Student: A greasy leucine sits just along a helix from two glutamates in this target, an enamine/imine deaminase from Alphaproteobacteria. What suits such a surface?

Target: MLKIVNKGARSDLPFSPAIVAGDMVFVSGQASVGREDGHIINGTFEEEMRRSIENMEAILLAEGLTLDHVINVRCYLARSEDVAEHNRIYAEYFSEPRPTRTTITGVLGTMLKYELDCVAYAPQRRQEAKRD

Starting minibinder, 69 residues: QEEKKVEIARKLARERRKLAREGDPNAEEKFKKFYKKTVSSSNFDDDKFKRAAKLIYRRFKRYIKRKKQ

Structure prediction before any mutation:
Amino acid sequence: MLKIVNKGARSDLPFSPAIVAGDMVFVSGQASVGREDGHIINGTFEEEMRRSIENMEAILLAEGLTLDHVINVRCYLARSEDVAEHNRIYAEYFSEPRPTRTTITGVLGTMLKYELDCVAYAPQRRQEAKRD
Amino acid sequence: QEEKKVEIARKLARERRKLAREGDPNAEEKFKKFYKKTVSSSNFDDDKFKRAAKLIYRRFKRYIKRKKQ
Repeated sequence: MLKIVNKGARSDLPFSPAIVAGDMVFVSGQASVGREDGHIINGTFEEEMRRSIENMEAILLAEGLTLDHVINVRCYLARSEDVAEHNRIYAEYFSEPRPTRTTITGVLGTMLKYELDCVAYAPQRRQEAKRD
Repeated sequence: QEEKKVEIARKLARERRKLAREGDPNAEEKFKKFYKKTVSSSNFDDDKFKRAAKLIYRRFKRYIKRKKQ
């Protein structure tokens, strides 16, 4: 059973922002764009990285999830020189136990410094509110 | 509205990360006040919103308990 999530940043490109498949949520690549207009917002590496992660977070929050539900992340960096800064900032968003991760550098062309996607898993979404 | 509830949850998540980054010795008290102010200004009966906000608060409590960075 699939649910198309249309709560991502505005885009006319051919993809879904996310798909819910049972207990899993697949989130398309998120980048430094404005949520209302989908336009690229350039900045420092840190600014683009934080905006990208928080755009992804907003999609998860719309489904009642947080970054703590993420089990897999793929990170795309334009420059390998940004890896140390990436790891420092990344740890602010993904605490223990951390999702599995792949980091690829030297991609994205010239318009973006950072992009990421994820898979989230919530087998007990309704029951998590009862845990405490 | 759904978009407003998402934005409130984003504000909670951002504040949690800000306080953790600053290393404030009173971070737990400050976040608790921010959480109450932010949540009480909205109608908190949406199960998805309530669950996300609660999980953000739980993550912050684990951070405080675990260590100083």

Tutor: Every structure here, and every gain, loss or tie, is computed rather than measured. Each mutant is compared with the current lead, initially the starting design, which has no reliable placement on the target.

Student: Is the R17K/R51E mutant worse at binding?

Tutor: Yes, it's predicted to be worse. Binder helix 1 keeps its charge while a charge on helix 3 is reversed, but neither design docks convincingly, so contacts can't explain the loss.

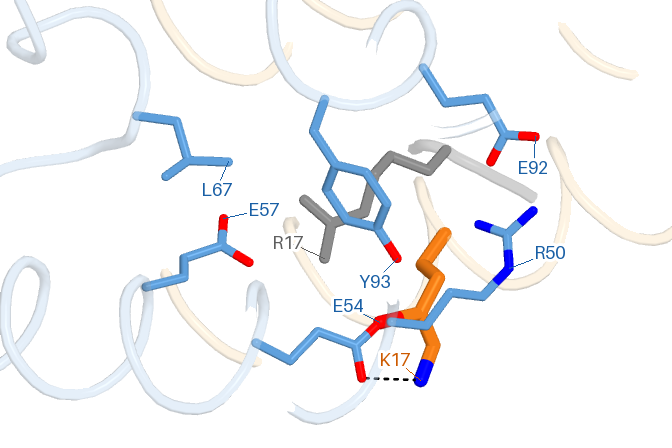
R17K near target E54, E57 and Y93, with the old side chain gray, the new one orange and target residues blue. Only one of the repeated predictions is pictured each time, with dashes for its possible hydrogen bonds; the discussion ignores those that don't recur across predictions.

Student: Would V6F be a step backward?

Tutor: Yes, modelled binding worsens. Helix 1 gains a bulky ring, but its position against the target remains uncertain.

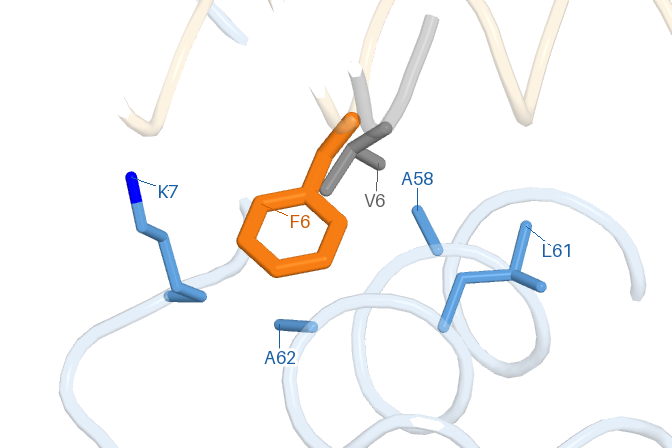
V6F with target A58, L61 and A62.

Student: K54N: keep or toss?

Tutor: Either, as predicted binding is about the same. The neutral asparagine on helix 3 finds no lasting partner, and the lead stays.

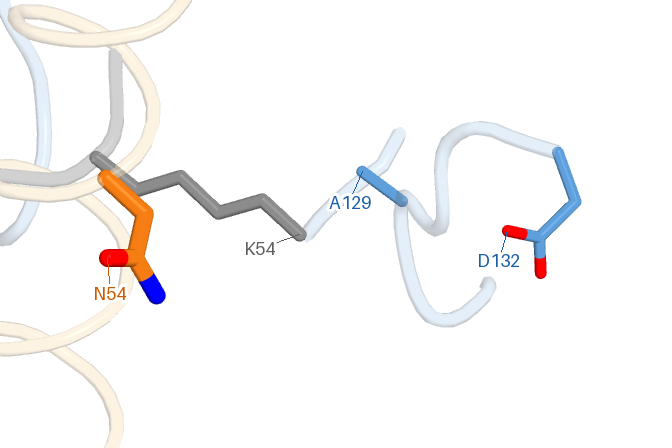
K54N with target A129 and D132.

Student: Does R51H leave affinity intact?

Tutor: Yes, computed affinity is roughly intact. The shorter histidine on helix 3 doesn't consistently reach the target.

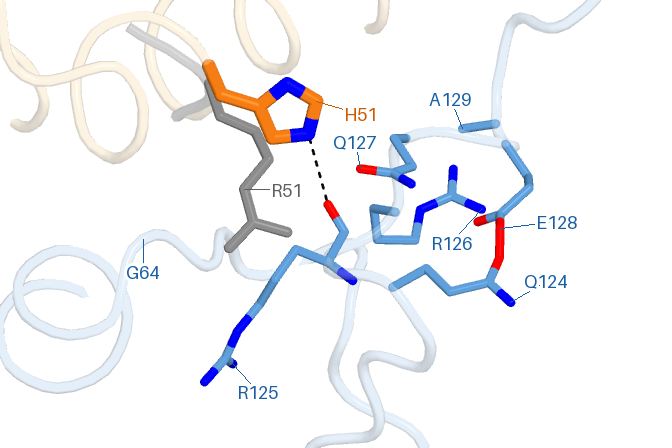
R51H with target G64, R125 and A129.

Student: Is R66N a stronger binder?

Tutor: No, it's expected to bind about as well. This loop position loses its charge and forms no stable contact.

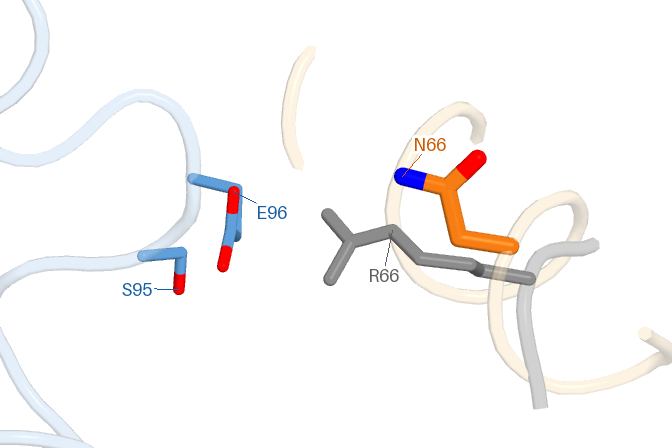
R66N with target S95 and E96.

Student: Can you tell me whether R66K damages the interface?

Tutor: Predicted binding likely holds, though docking stays uncertain. Keeping or removing this charge seems to matter little.

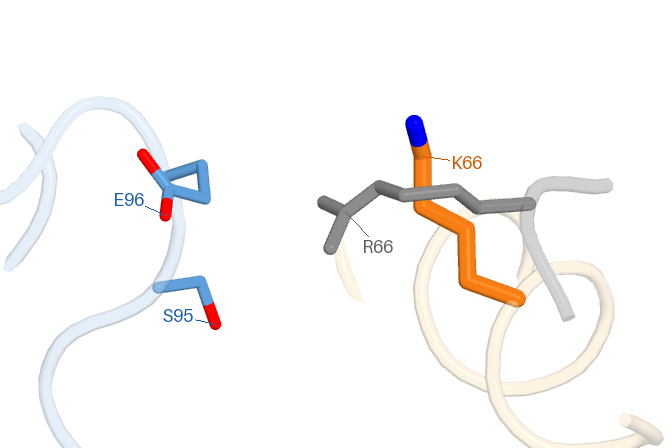
R66K with target S95 and E96.

Student: Is R21E worse than the current lead?

Tutor: Yes, it's predicted to be worse. A negative charge on helix 1 might suit an acidic surface poorly, but no dependable structure supports that.

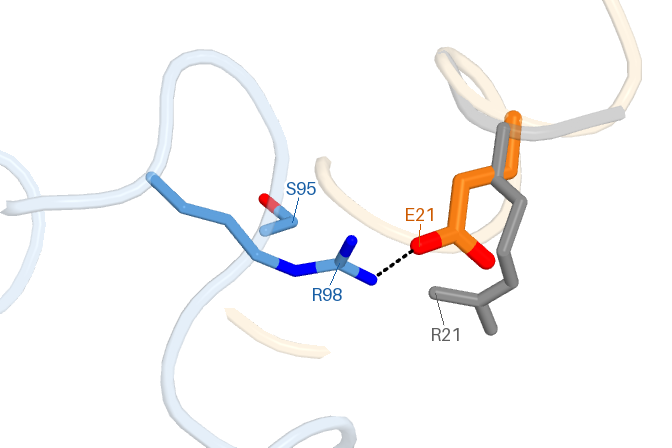
R21E with target S95 and R98, the old binder overlaid on the new pose.

Student: Would A9G set the binder back?

Tutor: No, it's a predicted step forward and becomes the current lead. The binder now has a defined placement, with G9 on helix 1 grazing target L61. Glycine usually destabilizes helices, but losing the methyl group may allow a closer approach.

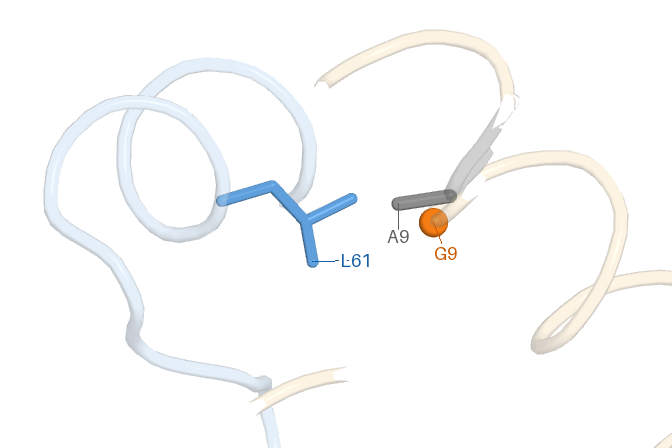
A9G with target L61.

Student: Keep or toss V6Y/F49L?

Tutor: Toss, because modelled binding is far worse. In the lead, binder V6 nestles against target A58, L61 and A62, and F49 on helix 3 also meets that A62. The mutant no longer docks reliably. Tyrosine may crowd the patch or leucine underfill it, and the effects can't be separated.

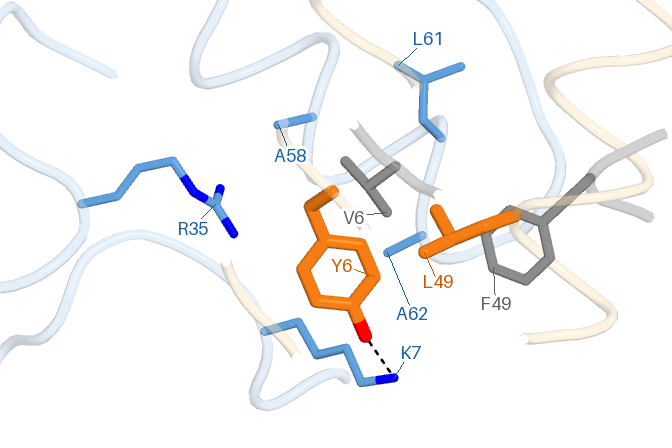
V6Y/F49L with target A58, L61 and A62.

Student: Does R10Q/R21K leave affinity unchanged?

Tutor: No, predicted affinity rises, and both helix 1 mutations carry forward. Binder R10 lies against target L61 but close to the positive R35. Neutral Q10 retains the leucine contact, adds target A58, and hydrogen-bonds to target R35, E57 and the E54 backbone. Binder K21, like the arginine it replaces, forms a salt bridge with target E92 near R50.

Trading repulsion for hydrogen bonds plausibly explains the gain, even though binder R14 now approaches target R35, but neither mutation is tested alone.

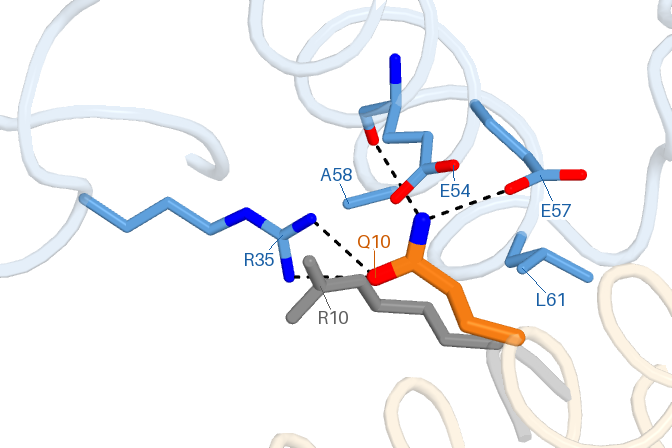
R10Q with target R35, E54, E57, A58 and L61.

Student: Does R59P bind more strongly?

Tutor: No, it's predicted to be weaker. Binder R59 on helix 3 rests against target D68 and hydrogen-bonds to the E96 backbone. Proline keeps only the D68 contact, and the binder shifts. Lacking a backbone amide hydrogen, proline may also distort the helix.

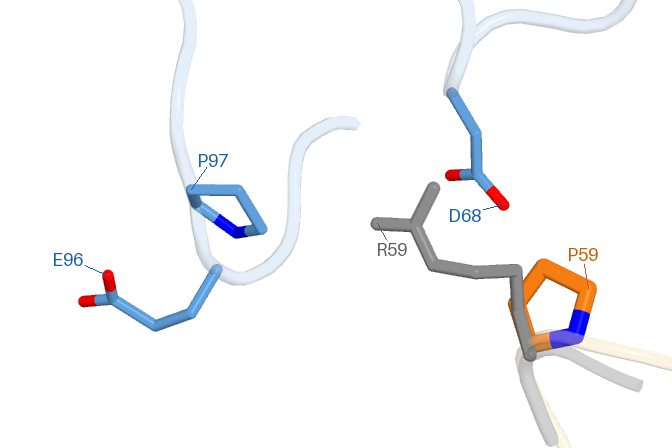
R59P with target D68, E96 and P97.

Student: Would R17Y/K21I harm the interface?

Tutor: Yes, predicted binding likely suffers badly. Binder R17 forms salt bridges with target E54 and E57 and lies against E92 and Y93, while binder K21 pairs with target E92. With both charges gone, no clear docking remains. That suggests these glutamates need positive partners, although tyrosine's shape could also contribute.

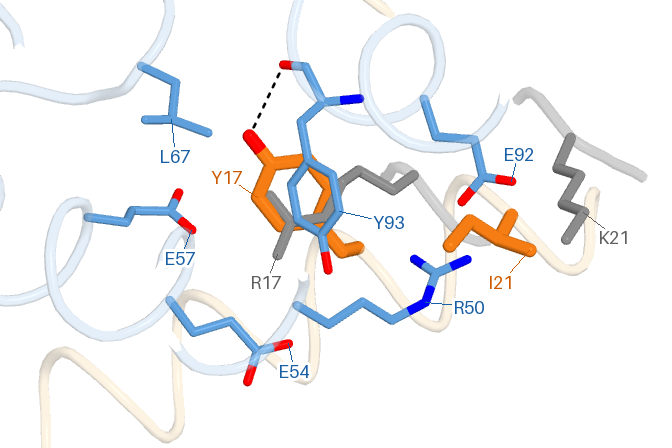
R17Y/K21I with target E54, E57, E92 and Y93.

Student: Is K5F worse at binding than the current lead?

Tutor: No, it's predicted to be better, and takes over as lead. Binder K5 on helix 1 has no regular partner, whereas phenylalanine packs against target L61, probably helping by burying nonpolar surface.

Elsewhere, binder F49 gains target G64, and binder R14 moves clear of target R35. There are apparent costs too: binder Q10 loses target A58, and binder R17 loses its bridge to target E57 and nears the positive R50.

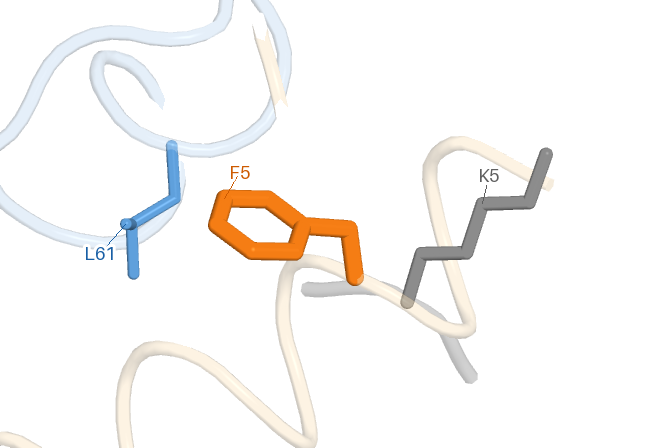
K5F with target L61.

Student: Would A52Q/Y63H be a step backward?

Tutor: Yes, a large one in modelled binding. On helix 3, A52 only brushes target G64 and T66, while glutamine touches target L61 and hydrogen-bonds to its backbone. Binder Y63 hydrogen-bonds to target D68 and the Y93 backbone and sits against E92, Y93 and S95, whereas histidine merely skims S95.

The binder shifts, and its F5 leaves target L61. Losing tyrosine's network looks costly, but the larger residue at 52 may also displace the binder.

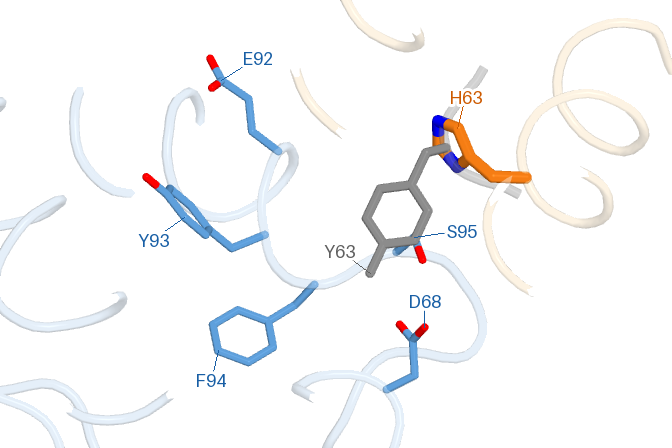
Y63H with target D68, E92, Y93 and S95.

Student: V6F/Q10Y: keep or toss?

Tutor: Toss, since computed binding falls sharply. Valine's fit against target A58, L61 and A62 and glutamine's hydrogen bonds give way to an uncertain placement. Two aromatic rings may be too much where helix 1 approaches so closely.

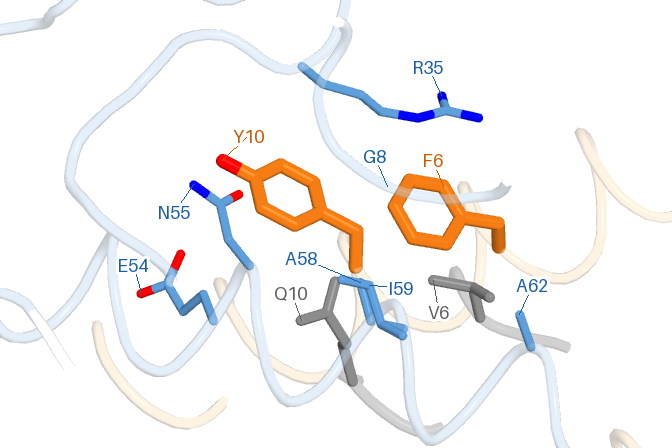
V6F/Q10Y with target R35, E54, A58 and A62.

Student: Does K48I preserve affinity?

Tutor: No, predicted affinity drops. Binder K48 on helix 3 contacts target E63 and G64, near the positive K3. Isoleucine escapes that repulsion and keeps G64, but exchanges E63 for target R125. Perhaps lysine beside the acidic E63 is worth more, as binding declines even with binder R17 bridging to target E57 again.

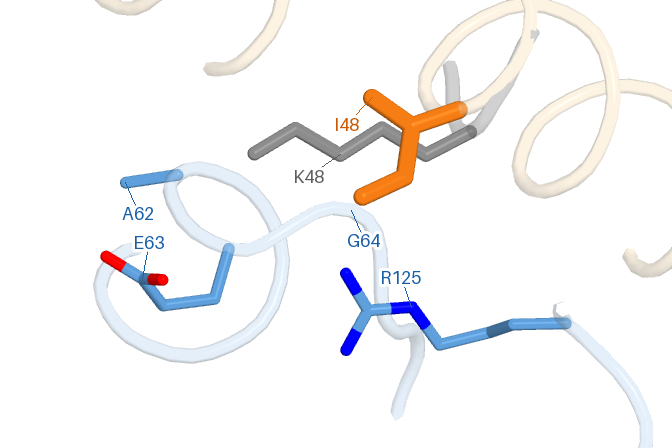
K48I with target E63, G64 and R125.

Student: Is R16E a stronger binder?

Tutor: No, it's expected to be far weaker. Binder R16 on helix 1 forms a salt bridge with target D68, while glutamate holds no contact and is presumably repelled. The binder shifts and its F5 loses target L61. New contacts, including binder R59 bonding to the target Y93 backbone, apparently don't compensate.

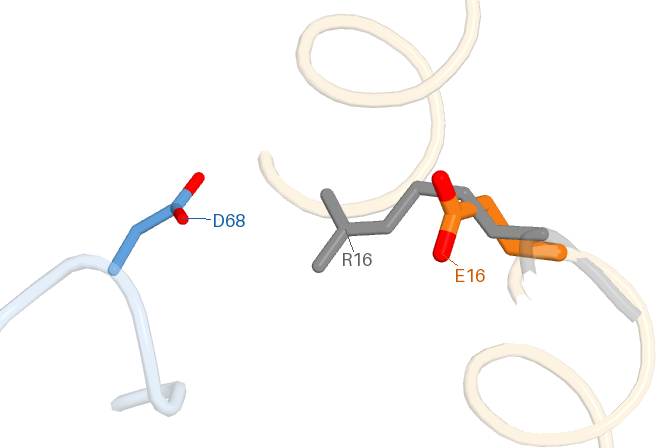
R16E with target D68.

Student: Which design comes out best overall?

Tutor: K5F/A9G/R10Q/R21K, which has a confidently modelled interface and is predicted to bind far better than the start.

Its sequence: QEEKFVEIGQKLARERRKLAKEGDPNAEEKFKKFYKKTVSSSNFDDDKFKRAAKLIYRRFKRYIKRKKQ

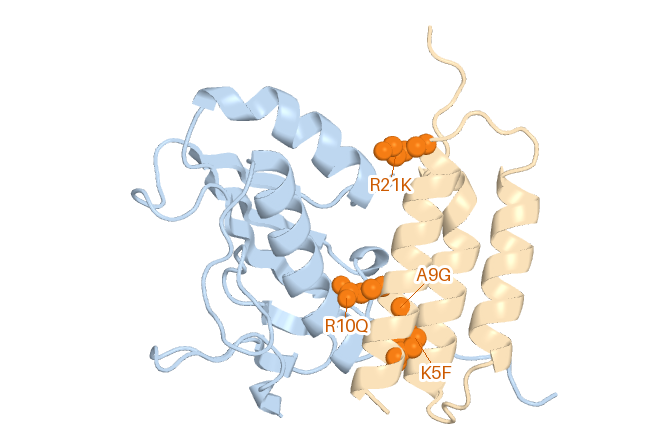
The final complex, with the target pale blue, the binder pale orange and side chains differing from the start as orange spheres.

Student: So what does this target want from a binder?

Tutor: The predictions favor a close nonpolar fit around target L61, using binder F5, a compact V6 and a tiny G9. Beside them, a neutral hydrogen-bonding Q10 suits the mixed charges of target R35, E54 and E57.

They also favor positive side chains facing the target's acids: binder R14 and R17 at E54, R16 at D68, K21 at E92 and K48 by E63. On helix 3, Y63 supplies a ring and hydrogen bonds around target D68 and Y93, while binder L55 and I56 add packing.

They argue against aromatic bulk at binder position 6, proline at 59, isoleucine at 48 and acidic residues at 16 or 21. On the less certain evidence of paired mutations, avoid enlarging positions 10 and 52, stripping the charges from 17 and 21, or shortening Y63.